The binder covered a broad sheet of strands on the TATA-box-binding protein of Methanobrevibacter smithii, a surface of valines, leucines and threonines flanked by loops bearing phenylalanines. It was a minibinder of 65 residues in three helices.

Target sequence: MTDVDIKIENIVASASIGKDIVLTEVSEALEGVNFNREQFPGLVFKLKDPKTAALIFSSGKLVCTGAKSIDDSKLAIKKTVDLMRTIDTEIPHEFEIKIQNIVASANLESTLNLEAVALELEDTEYEPEQFPGLVYRLSDPKVVLLLFGSGKVVCTGAKTRSDAKLGVERAYDRLSELDLI

Starting binder: EDITPKMLQFVIIPSLLKVVARLLGSSEEEFFRWARYFFDIAKKEEGLTEREERIYFYLARELYQ

This is the structural model for those sequences.
């Protein structure tokens, strides 16, 4: 099995603080907020460090994206909730954070002929006039890989670093078996 | 609103495409063209509504920044 180094590029995580939130109060008190109920029922809050965006719902549920490590994702959520607590002092200090998606990148260190890949590899979609990457779906681990002609790869759908790495390595091995790299 | 698998995809897909755009050095126009492409695929598979389309593109705009 070929070892391929990956870089975590983005983390999507969620949390629930277990109480209802008055979004208009949050919107009025925090900077970096976008709240347009006509467009979207959640409040969008952008944190500068870690640089992230959080969607905050009146149910007390949050979705955070943009962090480049699991630790930073958790830190961003904790900082966001701490800021909310300055407005609503009853917000709990303890709450669960769930990793929902990891986006990782890798370099296979070989160019790819994506038309040849699309011909020989099953479970792919390649429409270069619409998207420059070839979409390759794996079932184990359950991830989606985007293959680019340069040999760059982007992996999405993993919930652990280990599954993201395994997905990339299995894609590499499959391409090698088919003599496409 | 509540966190459903569908709503999570409305965050995940634009976040993914933002990574791709950065790695390729791509324009904002290319990003939104890709966002349309992936939305249309999801619509064929799951039968997404016009309201869901508006939410997805609203989030794509907010998350692109």
């Amino acid at each position: 099995m070929t070892d391929v180094d990956i870089k975590i590029e983005n983390i999507v995580a969620s949390a629930s603080i277990g109480k209802d939130i008055v979004l208009t109060e949050v919107s009025e008190a925090l900077e970096g907020v976008n709240f347009n109920r006509e467009q979207f029922p959640g409040l969008v809050f952008k944190l500068k460090d870690p640089k992230t965006a959080a969607l905050i719902f009146s149910s007390g549920k949050l979705v955070c994206t943009g962090a480049k490590s699991i630790d930073d994702s958790k830190l961003a959520i904790k900082k966001t909730v701490d800021l909310m607590r300055t407005i609503d002092t009853e917000i709990p200090h303890e709450f669960e954070i769930k990793i929902q998606n990891i986006v990782a990148s890798a370099n296979l260190e070989s160019t790819l002929n994506l038309e040849a890949v699309a011909l020989e590899l099953e479970d792919t979609e390649y429409e270069p006039e619409q998207f420059p990457g070839l979409v390759y779906r794996l079932s184990d681990p359950k991830v989606v890989l985007l293959l680019f002609g340069s040999g760059k790869v982007v992996c999405t759908g993993a919930k652990t670093r280990s599954d993201a790495k395994l997905g990339v390595e299995r894609a590499y091995d499959r391409l090698s078996e088919l003599d496409l790299i | 609103e509540d966190i459903t698998p569908k709503m999570l995809q409305f965050v995940i897909i634009p976040s993914l495409l933002k990574v791709v755009a950065r790695l390729l050095g791509s324009s904002e126009e290319e990003f939104f063209r890709w966002a349309r492409y992936f939305f249309d695929i999801a619509k064929k598979e799951e039968g997404l509504t016009e309201r869901e389309e508006r939410i997805y593109f609203y989030l794509a705009r907010e998350l692109y920044q």

Each step added mutations to the template, the best design up to that point. All structures and binding outcomes here were predicted by a model, not measured.

## Step 1: I12V+E62F

In the binder's first helix, I12 rested on target V12 and N101. In its third, E62 hydrogen-bonded to target N34 and K46. Computed binding went down with I12V+E62F. The variant could not be placed reliably, so trimming the isoleucine, replacing the polar glutamate, or both may have hurt.

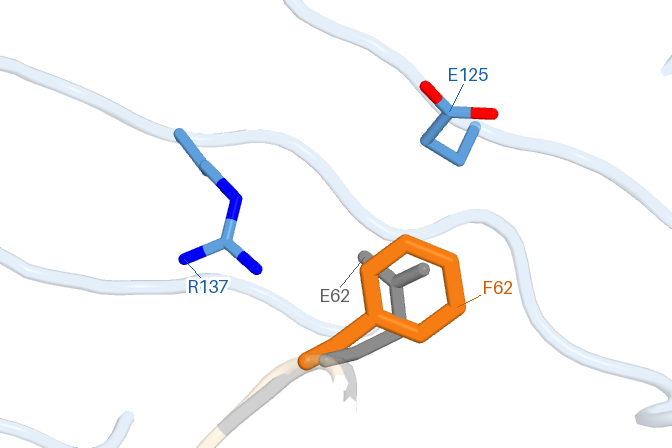
E62F near target E125 and R137, with the old binder laid onto the new pose, the old side chain gray, the new one orange and target residues blue. The close-ups each come from a single predicted structure, whose polar contacts are dashed; the description keeps to bonds found in a majority of the models.

## Step 2: L16N+V19N+V20M+I55F

Binder L16 had touched target V103, L146 and T156, while V19 met target E9 and V103. Binder V20 and I55 lay against target phenylalanines. These mutations lowered computed binding and left no dependable pose. Putting polar asparagines against a greasy surface was a plausible cause.

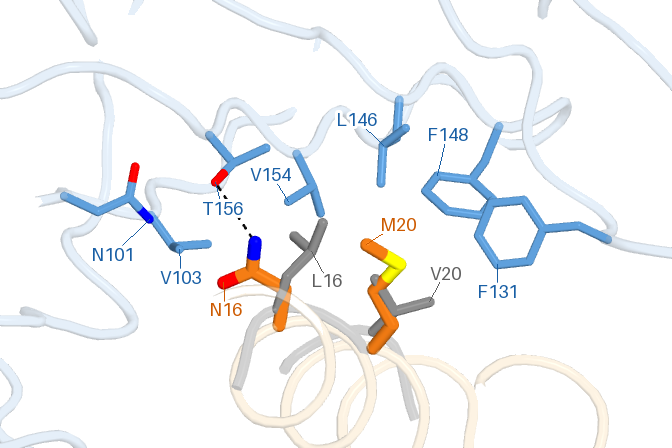
L16N and V20M among target V103, F131, L146, F148 and T156.

## Step 3: D40E+E50P

Neither D40 in the binder's second helix nor E50 in its third had a lasting partner on the target. Computed binding held level, and the template stayed. The replacements also kept clear of the interface, which probably explained the indifference, although binder Y37 gained a contact with target E127.

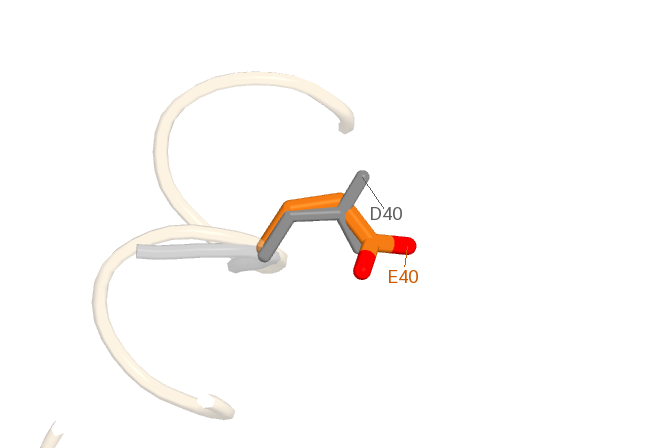
D40E, with no target residue near enough to draw.

## Step 4: D2N+E28K+T49S+Y56F

Of these binder residues, only D2 had engaged the target, through a salt bridge to its K61. Computed binding went up slightly, and this design became the template. None of the new residues made a steady contact, and binder L16 lost target V103, so the contacts did not explain the gain.

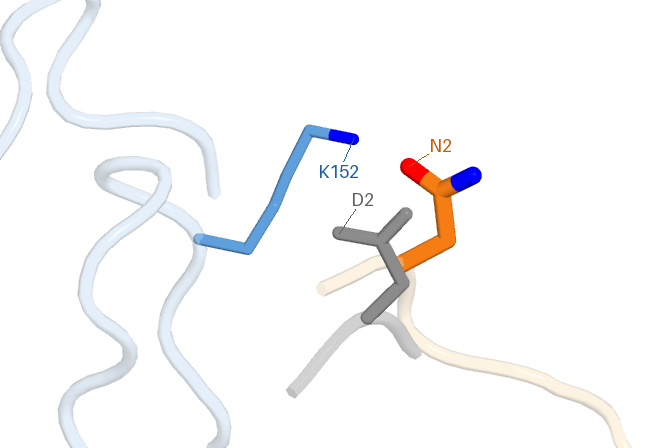
D2N near target K152, with the old binder superimposed on the new pose.

## Step 5: V19T+E62Q

In the new template, binder V19 and E62 no longer had consistent target partners. With V19T+E62Q, computed binding went down sharply. No trustworthy pose emerged, leaving the cause unclear.

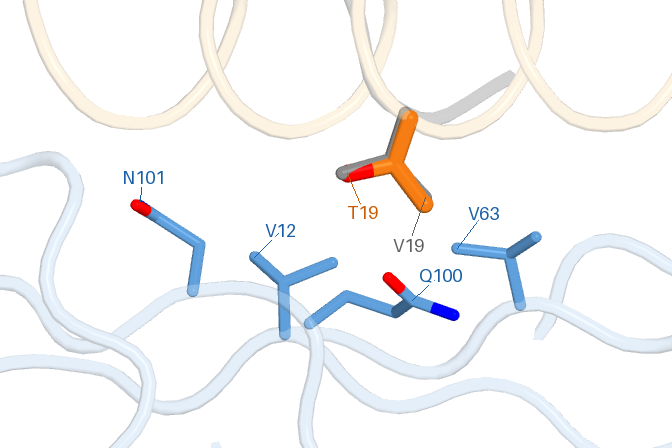
V19T beside target V12, V63, Q100 and N101.

## Step 6: V20Y+I55Y

Binder V20 and I55, likewise without stable contacts in this template, both became tyrosine. Computed binding fell a long way, and the binder's placement was uncertain. The rings may have been too bulky, which would also fit step 2, where both positions grew.

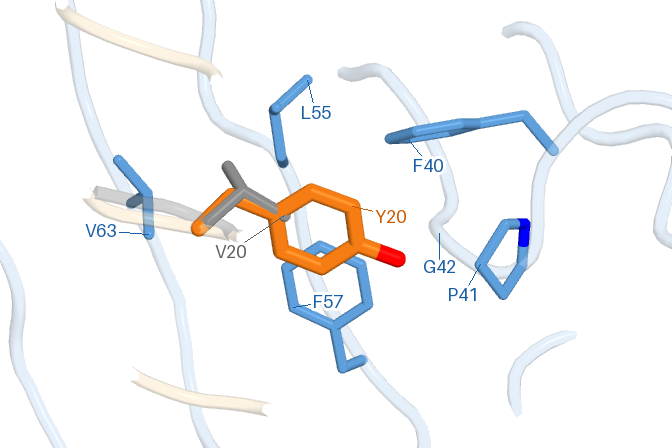
V20Y near target F40, P41, L55, F57 and V63.

## Step 7: N2D+P14L+F39Y

This step restored the binder's original D2 and altered its first two helices, all at positions lacking regular target contacts. The result was a large drop in computed binding. With no credible pose, there was no contact to blame.

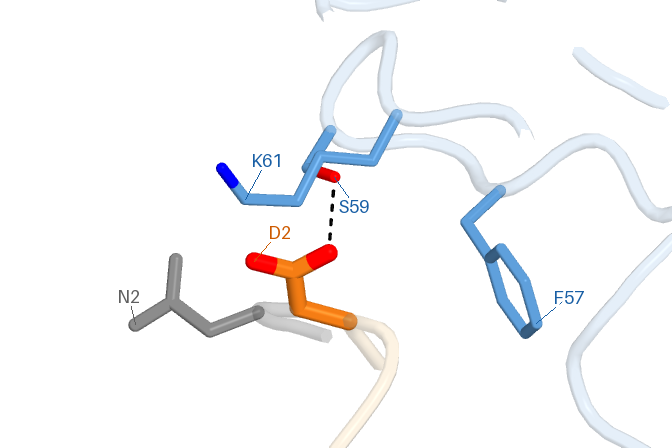
N2D near target F57, S59 and K61, with the old binder laid over the new pose.

## Step 8: W34Y+F38H+E62Q

Binder W34 and F38 in the second helix, and E62 in the third, had no persistent hold on the target. Computed binding went up greatly, and all three mutations were carried forward.

The pose shifted. Binder Y34 settled against target F40 and P41, H38 joined it on target F40, and V20 gained target V63. Binder Q62 made hydrogen bonds to target R137, including one involving backbone. In the starting design, the second helix had instead faced target F131, across the site. The smaller, more polar rings may have favored the new arrangement, but no mutation was isolated, and E62Q had also been part of the loss in step 5.

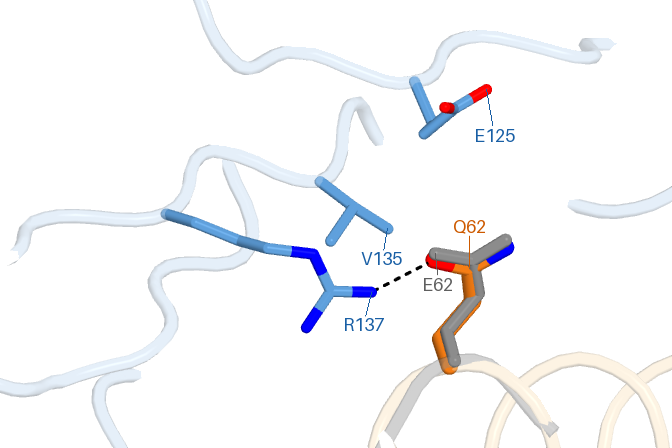
E62Q beside target E125, V135 and R137.

## Step 9: V19T+L23I+Y34W

Binder V19 sat on target V12 and Q100, L23 shared a backbone hydrogen bond with target K61, and Y34 leaned on target F40 and P41. Computed binding went down. The replacements kept those partners, but binder H38 lost target F40 and binder L8 lost target V154. The larger tryptophan may have displaced its neighbor, or threonine may have suited a partly nonpolar site poorly.

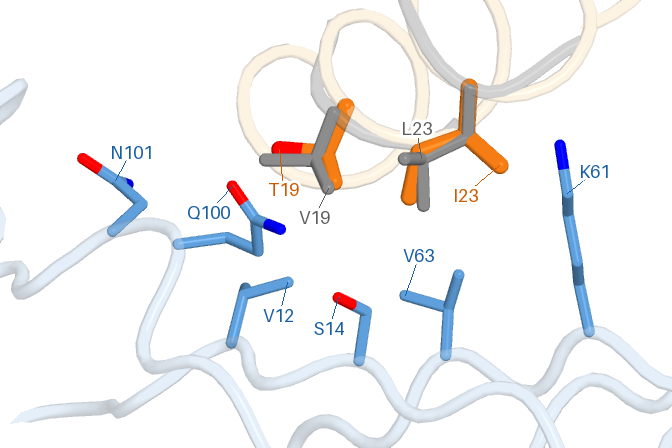
V19T and L23I near target V12, K61, V63 and Q100.

## Step 10: E1D+H38F+Q62M

Binder E1 had a backbone hydrogen bond with target S150, H38 touched target F40, and Q62 bonded to target R137. Computed binding was essentially unchanged, so the template was retained. Binder D1 found no steady partner, while F38 reached target F40 and V44. Binder M62 kept the backbone bond and lay against target E125. Added packing may have offset the lost hydrogen bonds.

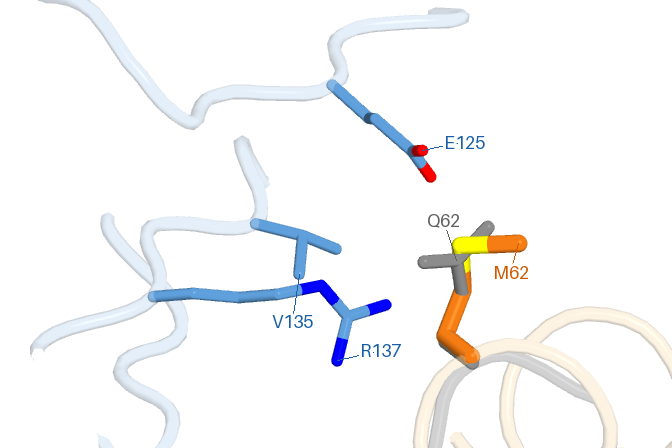
Q62M alongside target E125, V135 and R137.

## Step 11: E1S+V11F+I12Q+L16Y

Besides binder E1, this step changed the first helix where it met the sheet: V11 on target V103, V154 and T156, I12 on target N10 and V103, and L16 on target V12, L55 and T65. Computed binding went down steeply, with no reliable pose. Large rings and a polar glutamine probably fitted badly on this closely packed face.

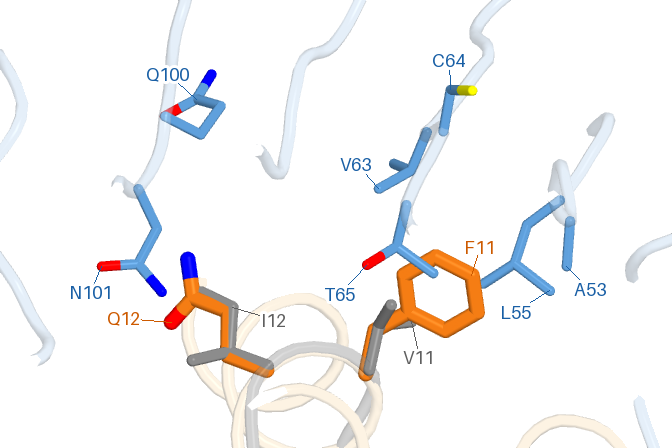
V11F and I12Q near target L55, V63, T65 and N101, with the old binder overlaid on the new pose.

## Step 12: E1T+I3D

In the binder's opening loop, E1 bonded to target S150 and I3 nestled against target K152 and V154. The pair of mutations sent computed binding down. The loop found other partners, with T1 on target T52 and G66, and D3 in a salt bridge with target K51. That charge pair apparently did not replace the hydrophobic anchor.

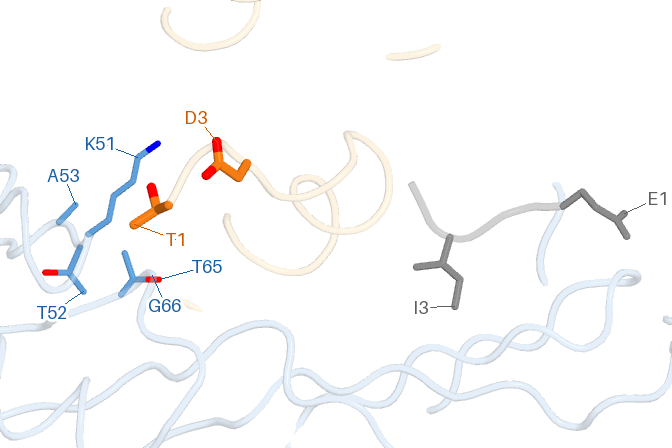
E1T and I3D near target K51, T52 and G66, with the old binder placed on the new pose.

## Step 13: E1D+L16A

Two binder side chains were shortened: E1, next to target S150, and L16, lying on target V12, L55 and T65. Computed binding went up, making this the template.

Binder D1 kept the backbone bond and added packing and further hydrogen bonding to target S150. Binder A16 still touched target V12 and T65, and V19 gained target V63. Alanine may have let the helix sit closer to the sheet. E1D had brought no evident gain among the mutations of step 10, but its new contacts here meant it could have shared the credit.

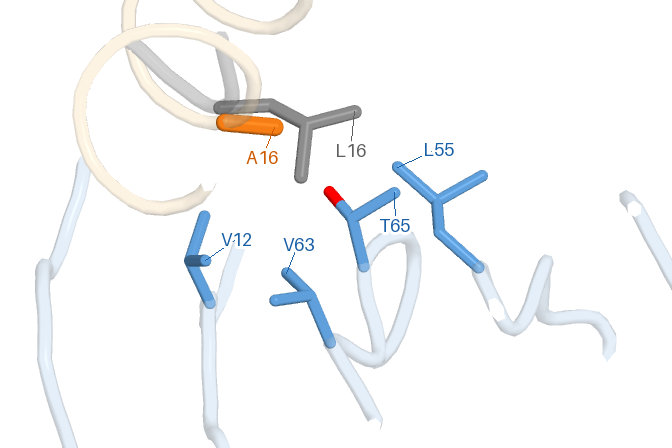
L16A facing target V12, L55, V63 and T65.

## Step 14: D1V+L8H+I12R

Binder D1 held target S150, L8 touched target E9 and V154, and I12 met target N10 and V103. Computed binding dropped heavily. Binder V1 had no lasting contact, H8 added target S105, and R12 left target V103 for T65 and G66. Binder I3 and V11 both lost target V154. A long, charged arginine probably disturbed the hydrophobic seam, and losing the bonds at the tip may have loosened the loop.

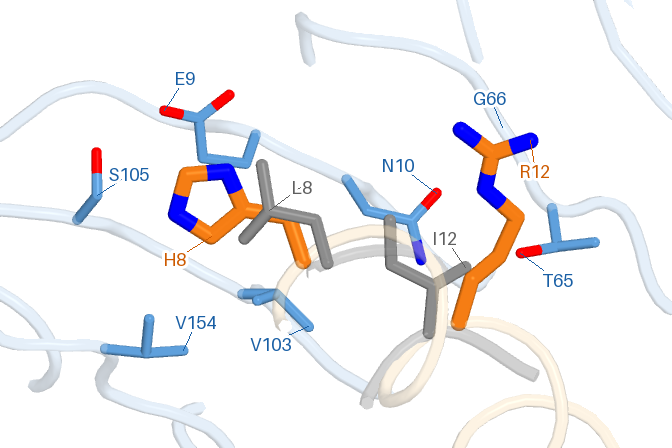
I12R and L8H among target E9, N10, T65, V103 and V154.

## Step 15: D1E+N2D+S15T+A16L

Binder D1 bonded to target S150, N2 had no fixed partner, S15 hydrogen-bonded to target T156, and A16 rested on target V12 and T65. Computed binding went down by a wide margin.

Binder D2 took over the bond to target S150, T15 moved its hydrogen bond to target N101, and L16 added target L55 and V63. Yet binder L8 lost target V154, and I12 lost target V103. Extra bulk in mid-helix may have lifted the earlier turns off the sheet.

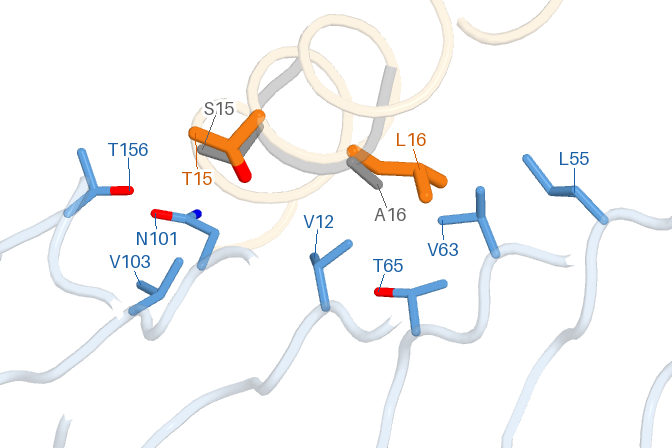
A16L and S15T near target V12, L55, V63, T65, N101 and T156.

## What the predictions favored

The best design came from step 13, with computed binding far above the start. It carried E1D+D2N+L16A+E28K+W34Y+F38H+T49S+Y56F+E62Q.

Final binder: DNITPKMLQFVIIPSALKVVARLLGSSKEEFFRYARYHFDIAKKEEGLSEREERIFFYLARQLYQ

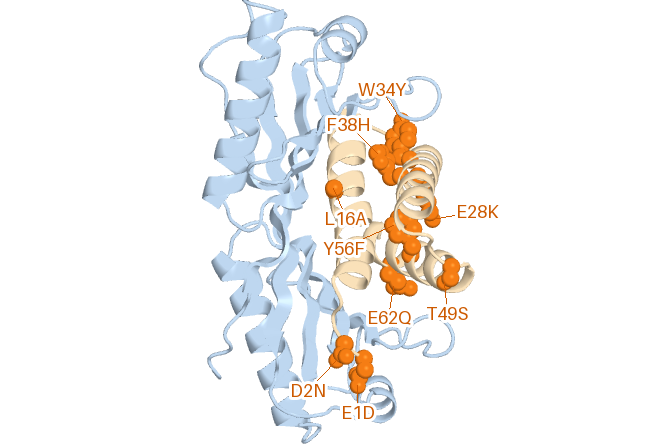
The final complex, with the target pale blue, the binder pale orange and side chains that differ from the start as orange spheres.

The predictions favored a first helix lying along the target's sheet, with aliphatic side chains at binder positions 8, 11, 12, 19 and 20 and small ones at 15 and 16. Ahead of it, binder I3 covered target V154 and D1 hydrogen-bonded to target S150.

On one flank, rings at binder positions 34, 37 and 38 gathered around target F40. On the other, binder I55, Y58 and L59 met target F131, while a neutral glutamine or methionine at position 62 engaged target R137.

Because mutations came in groups, the warnings remained inferences. The predictions disfavored large rings or charges on the first helix's buried face, polar replacements for its hydrophobic residues, and giving up the hydrophobic anchor at binder position 3 for a salt bridge.